Mutating a minibinder against a trypanosomatid GINS subunit

The target is a GINS subunit domain-containing protein from Trypanosomatidae.

Target sequence: MIKNYFDLSSILSNEELIPVTFTTPLFGLGKDVNPRTAEGETHDEVQVGSTATLPLWAAVAFRQVGHIVPQVPSRYTTSVFREFKTDPLAVSLHAKSPYYYEAGLLLCAMLPTGDGNRLAGQLFRLYQLRYLKIIRAAAKKGFDLSDVREKLCESERDLLDALIRGMEEERQWYRSAF

Starting binder sequence: MDDFEDIKEEISKFLDERNKGKVSGDGAQEKLKRALRKALEKLDPEEIIKLFDKFIKAISQDDVALLLELFMEVAVES

Here is the predicted structure of the unmutated complex.
Amino acid sequence: MIKNYFDLSSILSNEELIPVTFTTPLFGLGKDVNPRTAEGETHDEVQVGSTATLPLWAAVAFRQVGHIVPQVPSRYTTSVFREFKTDPLAVSLHAKSPYYYEAGLLLCAMLPTGDGNRLAGQLFRLYQLRYLKIIRAAAKKGFDLSDVREKLCESERDLLDALIRGMEEERQWYRSAF
Amino acid sequence: MDDFEDIKEEISKFLDERNKGKVSGDGAQEKLKRALRKALEKLDPEEIIKLFDKFIKAISQDDVALLLELFMEVAVES
């Protein structure tokens, strides 16, 4: 279900680039998907088995008609999720993708069922573990949250900002009561 | 019955009804969001992790993705 077509996070997550492999020849797109095609080439086609990187909105469209098979991007492999087990907040998700969860969920829908199931479960578990750490970090008085915030993807930053705002409103309320 | 088991049963029942085609559309998602709000309100974060760890292992990819999407939305509302 798409609940908000104009949500900024949804728009920006669809600009994330993923690796794909073409399963059908496509004419007239060779230069668009491979910008380093040599000048003077008369071939303007995408050959079967060729690889490219596409934004998610394009990958979804080509996947729906069967033109591509997506590959699991390196930022979503099982080895990356093992890094999070030791310390969920030590790794910068922002560096991997500002919209890590949103783009990851889109990717789940395109991947073969086994890979999609694995990724969906790993994303859910990762968010829950980082959710716990974010709440605990926001509750610490005098703690400098700028280092934590730098490692958070945008949805996690939204959570942190909401927690901070709620605590500021509560503190102002107590001050006004005296 | 404690809040953990009540919320677990509510989510399980909704997901079962959804898989049988009895619940669909935006109204269906709103019921699941209501259960997730109860979880955020009544359970501590470790109980929430335990609750959803059971669902991740037992439900379909589409249900896991839906739960995550809605949980992220509701968590920001807190």
């Amino acid at each position: 279900m798409i609940k908000n077509y104009f949500d900024l996070s949804s728009i920006l997550s669809n600009e994330e680039l993923i690796p794909v492999t073409f399963t059908t020849p496509l004419f007239g797109l060779g230069k668009d998907v491979n910008p380093r095609t040599a000048e003077g080439e008369t071939h303007d086609e995408v050959q079967v088995g060729s690889t490219a990187t596409l934004p998610l909105w394009a990958a979804v469209a080509f996947r729906q008609v069967g033109h591509i098979v997506p590959q699991v991007p390196s930022r979503y492999t099982t080895s990356v999720f093992r890094e999070f087990k030791t310390d969920p907040l030590a790794v910068s998700l922002h560096a991997k993708s500002p919209y890590y969860y949103e783009a990851g969920l889109l990717l789940c829908a395109m991947l073969p069922t086994g890979d999609g199931n694995r990724l969906a479960g790993q994303l859910f578990r990762l968010y829950q573990l980082r959710y716990l750490k974010i709440i605990r970090a926001a509750a610490k008085k005098g703690f400098d949250l700028s280092d934590v915030r730098e490692k958070l993807c945008e949805s996690e930053r939204d959570l942190l900002d909401a927690l901070i705002r709620g605590m500021e409103e509560e503190r102002q309320w107590y001050r006004s009561a005296f | 019955m404690d809040d953990f088991e009540d919320i677990k049963e509510e989510i399980s029942k909704f997901l079962d009804e959804r898989n049988k085609g009895k619940v669909s559309g935006d109204g269906a998602q709103e019921k699941l969001k209501r259960a997730l709000r109860k979880a955020l309100e009544k359970l501590d974060p470790e109980e929430i992790i335990k609750l959803f760890d059971k669902f991740i292992k037992a439900i379909s990819q589409d249900d896991v993705a839906l739960l995550l999407e809605l949980f992220m939305e509701v968590a920001v509302e807190s």

Every structure and effect described here is predicted, and nothing rests on a binding measurement.

1. A65K replaces an alanine on binder helix 4 that only grazes target Leu105. The mutation is predicted to be tolerated, and the starting design remains the parent sequence. Lys65 rests against Leu105, probably through the hydrocarbon part of its side chain, but the closer contact brings no clear benefit.

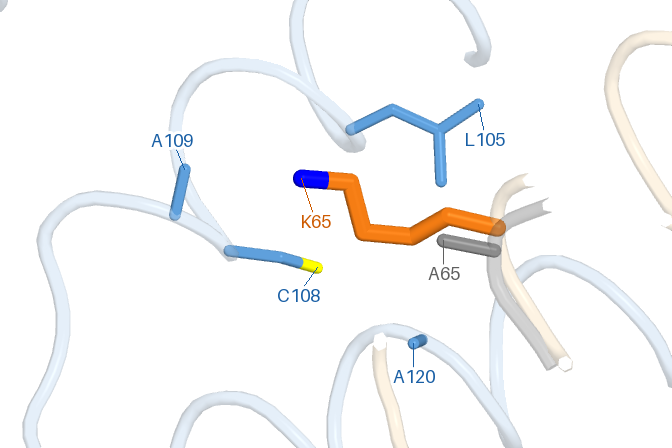
A65K, with the old side chain in gray, the new one in orange, and target Leu105, Cys108, Ala109 and Ala120 in blue. Each close-up shows one of several predicted models, with close polar atoms joined by dashes; the discussion ignores those that don't recur across predictions.

2. L40Y/M72K changes Leu40 on binder helix 2, which just reaches target Tyr131, and Met72 on helix 4, which lies against target Tyr101 and Tyr127. This pair is predicted to impair binding and is dropped. No reliable bound arrangement emerges. Putting a charge where methionine meets aromatic rings may be costly, though the bulkier residue at position 40 could also be responsible.

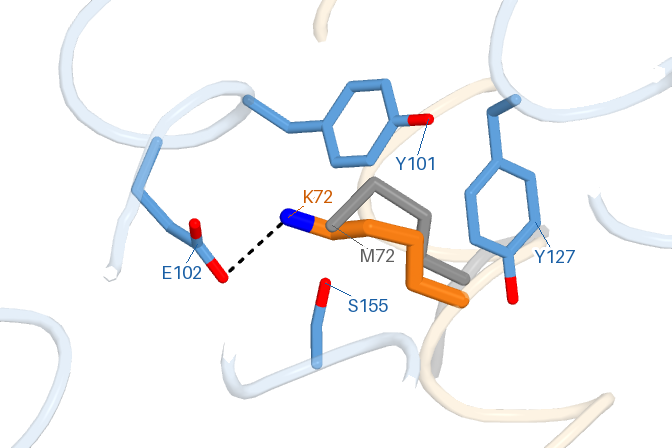
M72K beside target Tyr101, Glu102, Tyr127 and Ser155.

3. P45D alters a proline on binder helix 3 that touches target Leu132. Predicted binding is essentially unchanged, so the parent sequence stays. Asp45 contacts target Leu132 and Ile135, suggesting that this spot does not strictly need the proline ring.

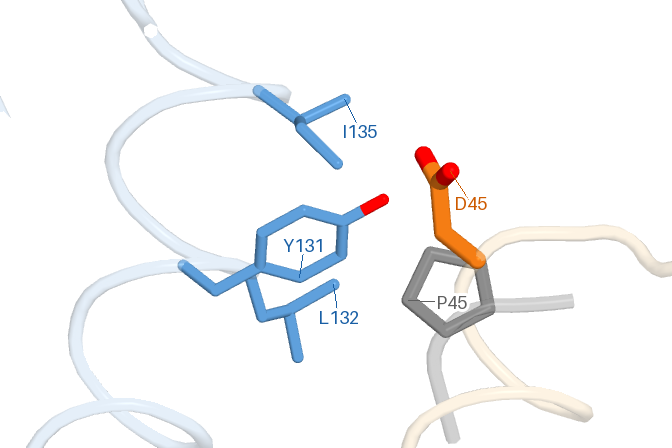
P45D near target Tyr131, Leu132 and Ile135.

4. A65Y puts an aromatic ring in place of binder Ala65, with its faint contact to target Leu105. The mutation is predicted to be damaging and is not kept. The mutant cannot be placed on the target with confidence. Since flexible lysine is accepted here, the trouble may be the width and rigidity of tyrosine.

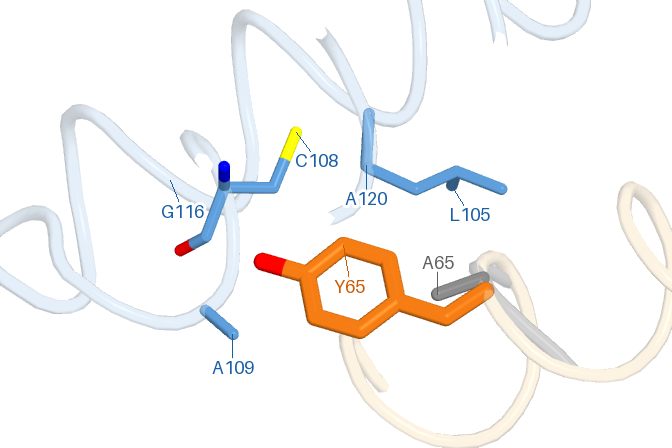
A65Y with target Leu105, Cys108, Ala109, Gly116 and Ala120.

5. V64H/M72R/E73Q falls entirely on binder helix 4, where Val64 meets target Ala120 and Phe124, Met72 meets target Tyr101 and Tyr127, and Glu73 has no lasting partner. The combination is predicted to impair binding and is set aside. There is no dependable model of the complex. Making hydrophobic contact residues polar is a plausible cause, but the individual effects cannot be separated.

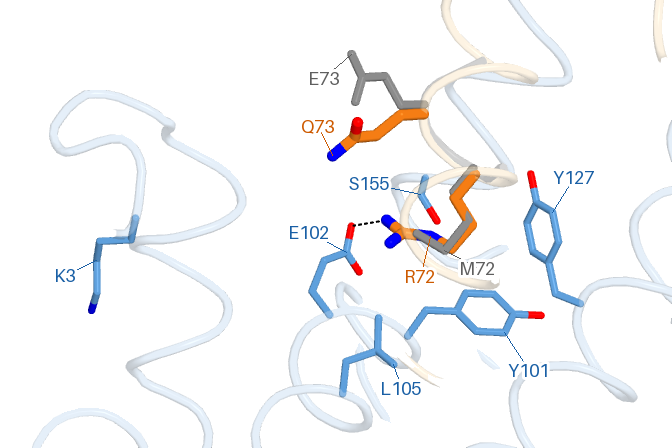
M72R/E73Q with target residues including Tyr101, Glu102, Leu105 and Tyr127.

6. E69F swaps out a glutamate on binder helix 4 that brushes target Leu105. It is predicted to be tolerated, without displacing the parent sequence. Phe69 finds no stable contact, although binder Phe71 picks up target Gln128. Added hydrophobic surface presumably does little unless it settles against something.

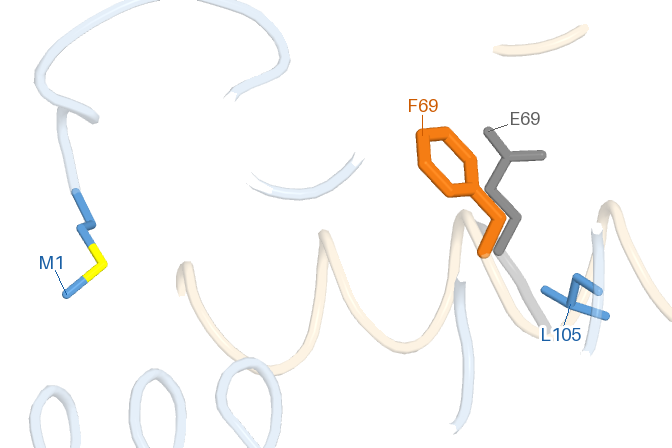
E69F alongside target Met1 and Leu105.

7. A65I introduces a branched side chain at binder Ala65, which is only just within reach of target Leu105. The predicted effect is neutral, and alanine stays. Ile65 contacts target Leu105 and Cys108, and binder Glu69 also settles against Leu105. The site seems to have room for an aliphatic group without rewarding it.

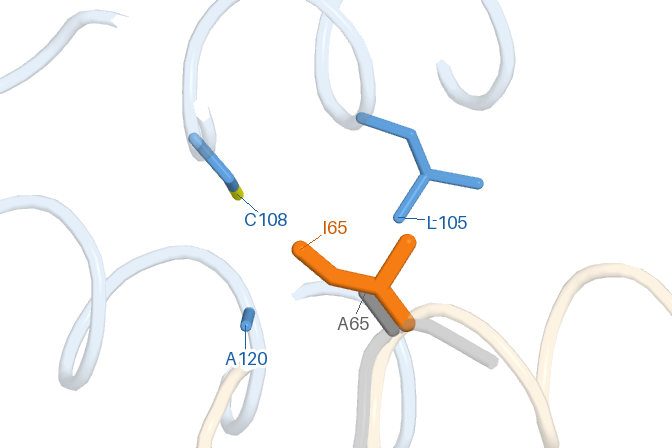
A65I next to target Leu105, Cys108 and Ala120.

8. P45L/A65N/E73R changes binder Pro45, which sits against target Leu132, binder Ala65, which skims target Leu105, and binder Glu73, which has no consistent contact. Together they are predicted to be damaging, and none is retained. The binding geometry is uncertain. A polar amide beside Leu105 may be unfavorable, but this mutant does not isolate it.

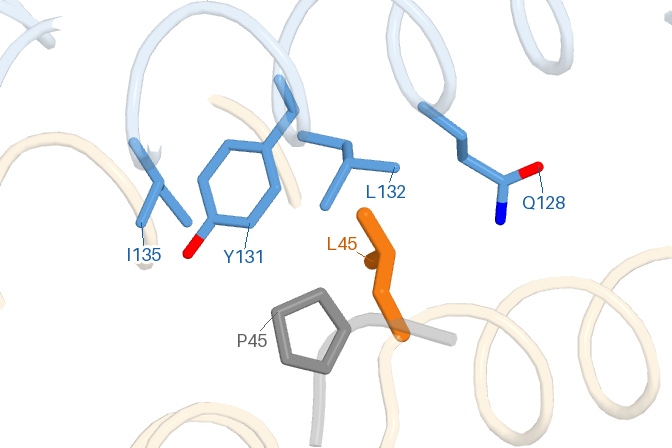
P45L with target Gln128, Tyr131, Leu132 and Ile135.

9. F52N removes an aromatic ring on binder helix 3 that lies against target Phe124 and Gln128. It is predicted to impair binding severely, so Phe52 stays. No convincing complex is obtained. Small, polar asparagine probably cannot replace the ring's nonpolar contact with Phe124, and it may also loosen the binder's own packing.

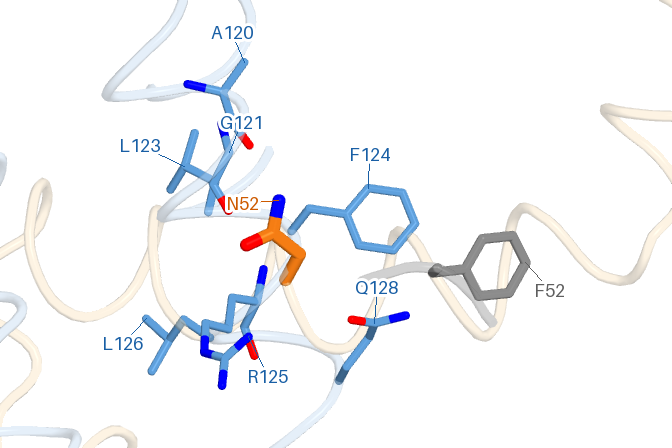
F52N overlaid on the parent sequence's pose, with target residues including Phe124, Arg125 and Gln128.

10. A65D brings a negative charge to binder Ala65, at the fringe of target Leu105. The mutation is predicted to be highly damaging and is discarded. With no trustworthy pose, the reason is an inference: aspartate would hold its charge close to a nonpolar surface, where shedding water is costly. Lysine can extend its charge toward solvent, and isoleucine has none to bury.

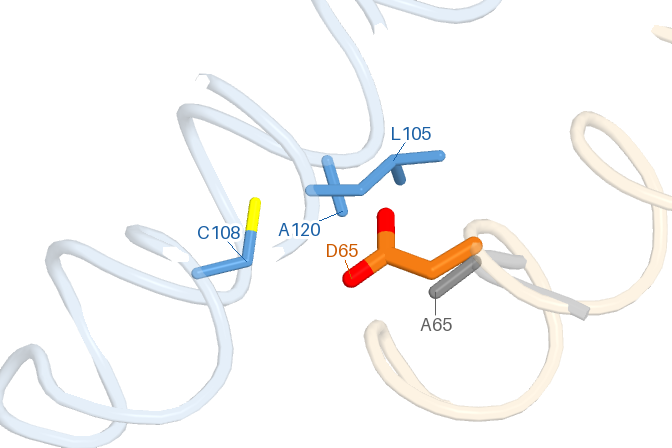
A65D superimposed on the parent sequence's pose, near target Leu105, Cys108 and Ala120.

11. V76T exchanges a methyl for a hydroxyl on binder helix 4, where Val76 touches target Asp158. This is predicted to improve binding, and the mutant becomes the parent sequence. Thr76 contacts target Asp158 and Leu159, while binder Leu68 loses touch with target Leu105. Threonine may suit this partly charged, partly nonpolar patch better, although no hydrogen bond is evident.

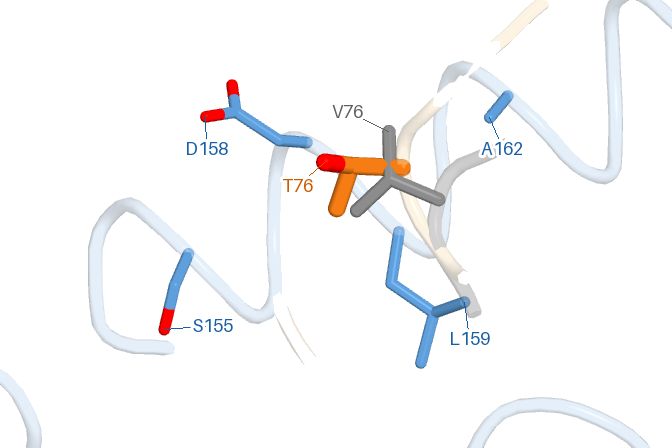
V76T among target Ser155, Asp158, Leu159 and Ala162.

12. I56L shifts the branch point of a side chain on binder helix 3 that leans on target Phe124. The mutation is predicted to be advantageous and joins V76T in the parent sequence. Leu56 keeps that contact and also reaches target Arg125. Size and hydrophobicity hardly change, so a better fit of shape is the likely reason.

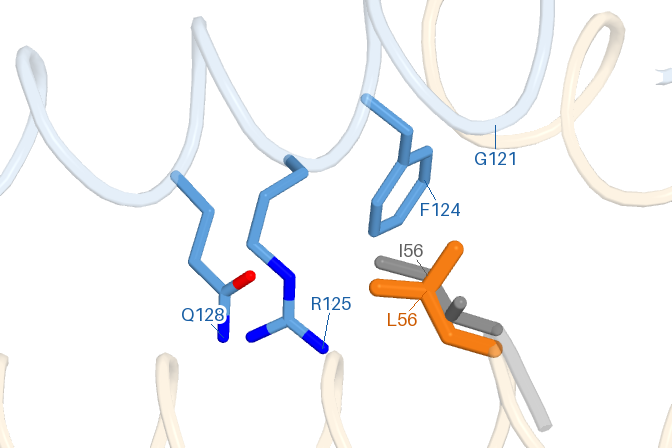
I56L beside target Gly121, Phe124, Arg125 and Gln128.

13. I7L makes the same exchange on binder helix 1, where Ile7 has no persistent contact with the target. Binding is predicted to improve, and the mutation is carried forward. Leu7 also stays off the interface. Elsewhere, binder Val64, Leu68 and Phe71 gain contacts with target Ala120, Leu105 and Phe124, respectively, while target Gln128 loses its hydrogen bonds with binder Asp53 and the Ile49 backbone. The binder's helices may repack a little, but the contacts give no direct explanation.

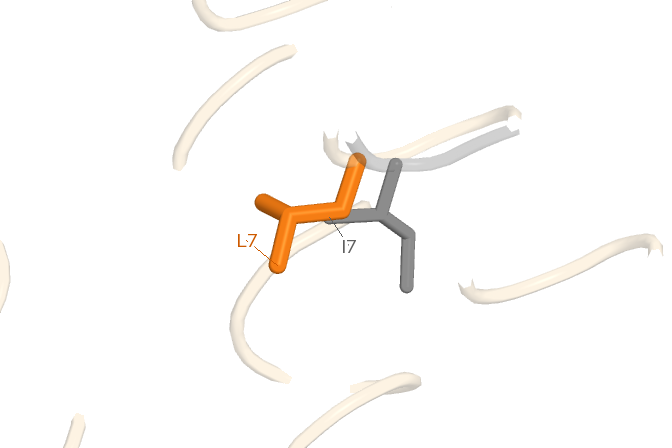
I7L, with no target residue near enough to be drawn.

14. Q61K/E69R changes two residues on binder helix 4. Gln61 hydrogen-bonds to the backbone of target Cys108 and Asn117, lies against target Gly116 and Asn117, and bonds to Asn117 through its own backbone. Binder Glu69 now rests on target Leu105. The pair is predicted to be advantageous and enters the parent sequence. Lys61 bonds to the backbone of target Cys108 and Leu111, nestles against Cys108, Gly116 and Asn117, and keeps its own backbone bond. Binder Arg69 stays on Leu105, joined by binder Ala65. Lysine plausibly suits the exposed carbonyls at the end of a target helix, though either mutation could supply the gain.

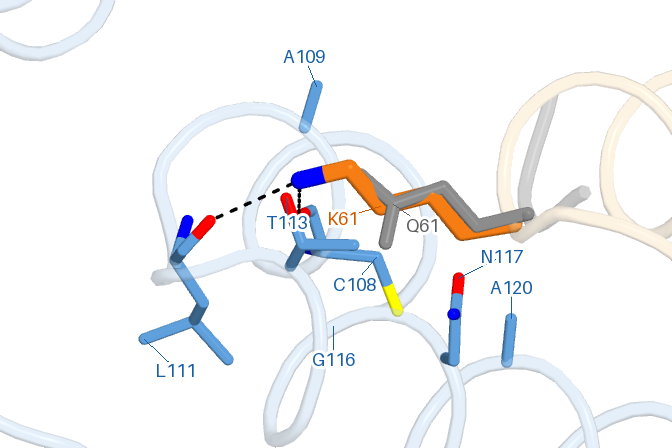
Q61K with target residues including Cys108, Leu111, Gly116 and Asn117.

15. F71L/S78K replaces Phe71 on binder helix 4, which contacts target Phe124, Tyr127 and Tyr131, and the binder's terminal Ser78, which grazes target Ala162. The mutations are predicted to impair binding and are left behind. Leu71 retains Phe124 and Tyr127 but loses Tyr131, Lys78 only brushes target Ala162 and Arg165, and binder Pro45 loses target Ile135. Leucine may be too small to span the aromatic cluster, although its effect is not tested alone.

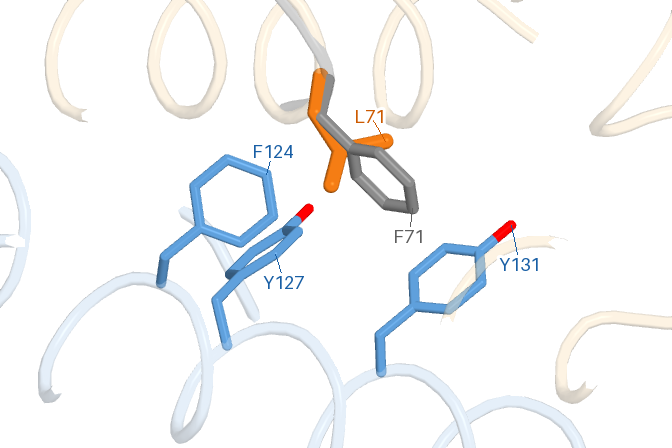
F71L facing target Phe124, Tyr127 and Tyr131.

16. L56M/F71Y alters binder Leu56, which touches target Phe124 and Arg125, and binder Phe71, which spans target Phe124, Tyr127 and Tyr131. The pair is predicted to be tolerated, leaving the parent sequence as it is. Met56 keeps only Phe124, and Tyr71 trades Tyr131 for target Gln128, which binder Phe52 also picks up. Binder Pro45 loses target Ile135, and binder Glu46 loses target Leu132 and its salt bridge to target Arg136. The contacts do not explain why these losses cost so little.

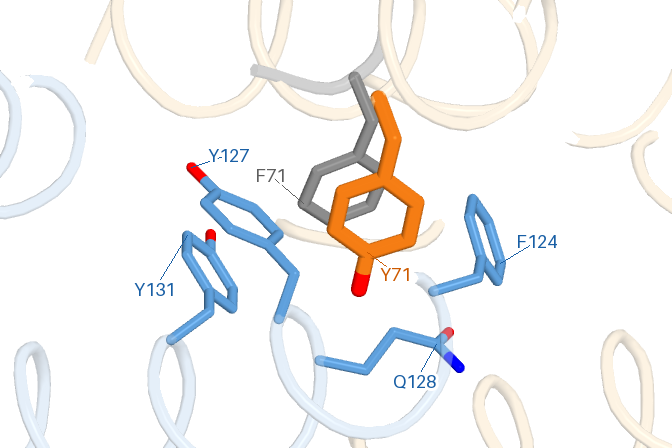
F71Y with target Phe124, Tyr127, Gln128 and Tyr131.

17. I49V/K57D/V64I involves both contacting helices of the binder. On helix 3, Ile49 lies against target Gln128 and Leu132, and Lys57 is marginally in touch with target Arg125. On helix 4, Val64 meets target Ala120 and Phe124. The set is predicted to improve binding, and all three pass into the parent sequence. Val49 keeps the same partners, Asp57 forms a salt bridge with Arg125, and Ile64 adds target Gly121. Turning a like charge into an opposite one and filling the space over a glycine could both help, but neither can be singled out.

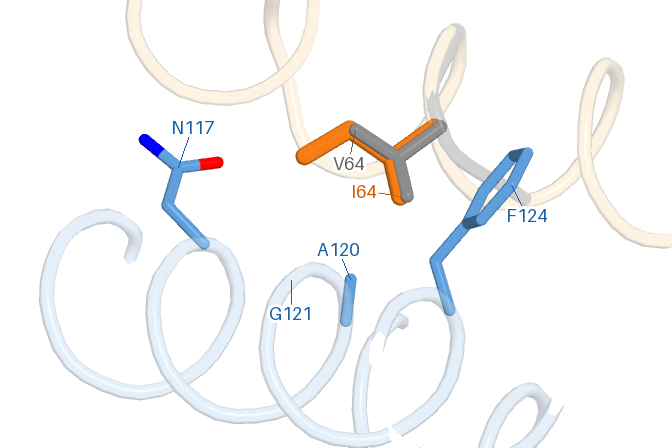
V64I near target Asn117, Ala120, Gly121 and Phe124.

18. I59P/L67D changes Ile59 in a binder loop, which skims target Asn117, and Leu67 on helix 4, which presses against target Phe124. The combination is predicted to be severely damaging and is rejected. Pro59 still skims Asn117, while Asp67 scarcely reaches Phe124. Target Arg125 loses binder Leu56 and its salt bridge with binder Asp57, and binder Ala75 leaves target Tyr131. New contacts, from binder Ile48 to target Tyr131 and from binder Phe52 and the Val49 backbone to target Gln128, do not compensate. A carboxylate in the hydrophobic center is a likely cause, though proline may also distort the loop.

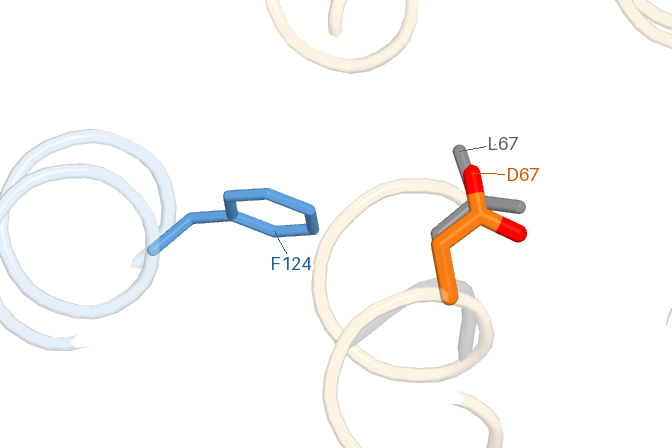
L67D beside target Phe124.

The best design overall is mutant 17, which carries I7L/I49V/I56L/K57D/Q61K/V64I/E69R/V76T. It is predicted to bind far better than the starting design, and its interface is modelled with confidence.

Final binder sequence: MDDFEDLKEEISKFLDERNKGKVSGDGAQEKLKRALRKALEKLDPEEIVKLFDKFLDAISKDDIALLLRLFMEVATES

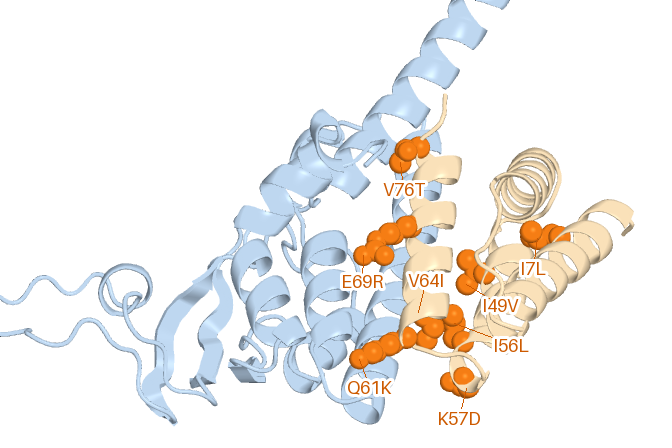
The whole final complex, with the target in pale blue, the binder in pale orange and the side chains that differ from the start as orange spheres.

The predictions favor a binder whose helices 3 and 4 cover target Phe124, Tyr127 and Tyr131 with hydrophobic side chains. In the best design that means aromatic rings at binder positions 52 and 71, aliphatic residues at 56, 64, 67 and 68, methionine at 72 and alanine at 75. Shape matters too, since leucine is preferred to isoleucine at 56 and even at position 7, away from the interface.

Around that center, the favored residues match the target's polar groups. Binder Asp53 and Asp57 pair with target Arg125, binder Glu46 pairs with target Arg136, binder Lys61 reaches the backbone of target Cys108 and Leu111, and binder Thr76 sits by target Asp158 and Leu159. Of these, only threonine has its benefit shown by a single mutation.

Binder positions 45, 65 and 69 allow some variety, but extra contact there does not necessarily improve predicted binding. The predictions argue against aspartate or tyrosine at 65 and asparagine at 52. With less certainty, because the mutations come in combinations, they also discourage shrinking Phe71 or placing polar or charged side chains at binder positions 64, 67 and 72.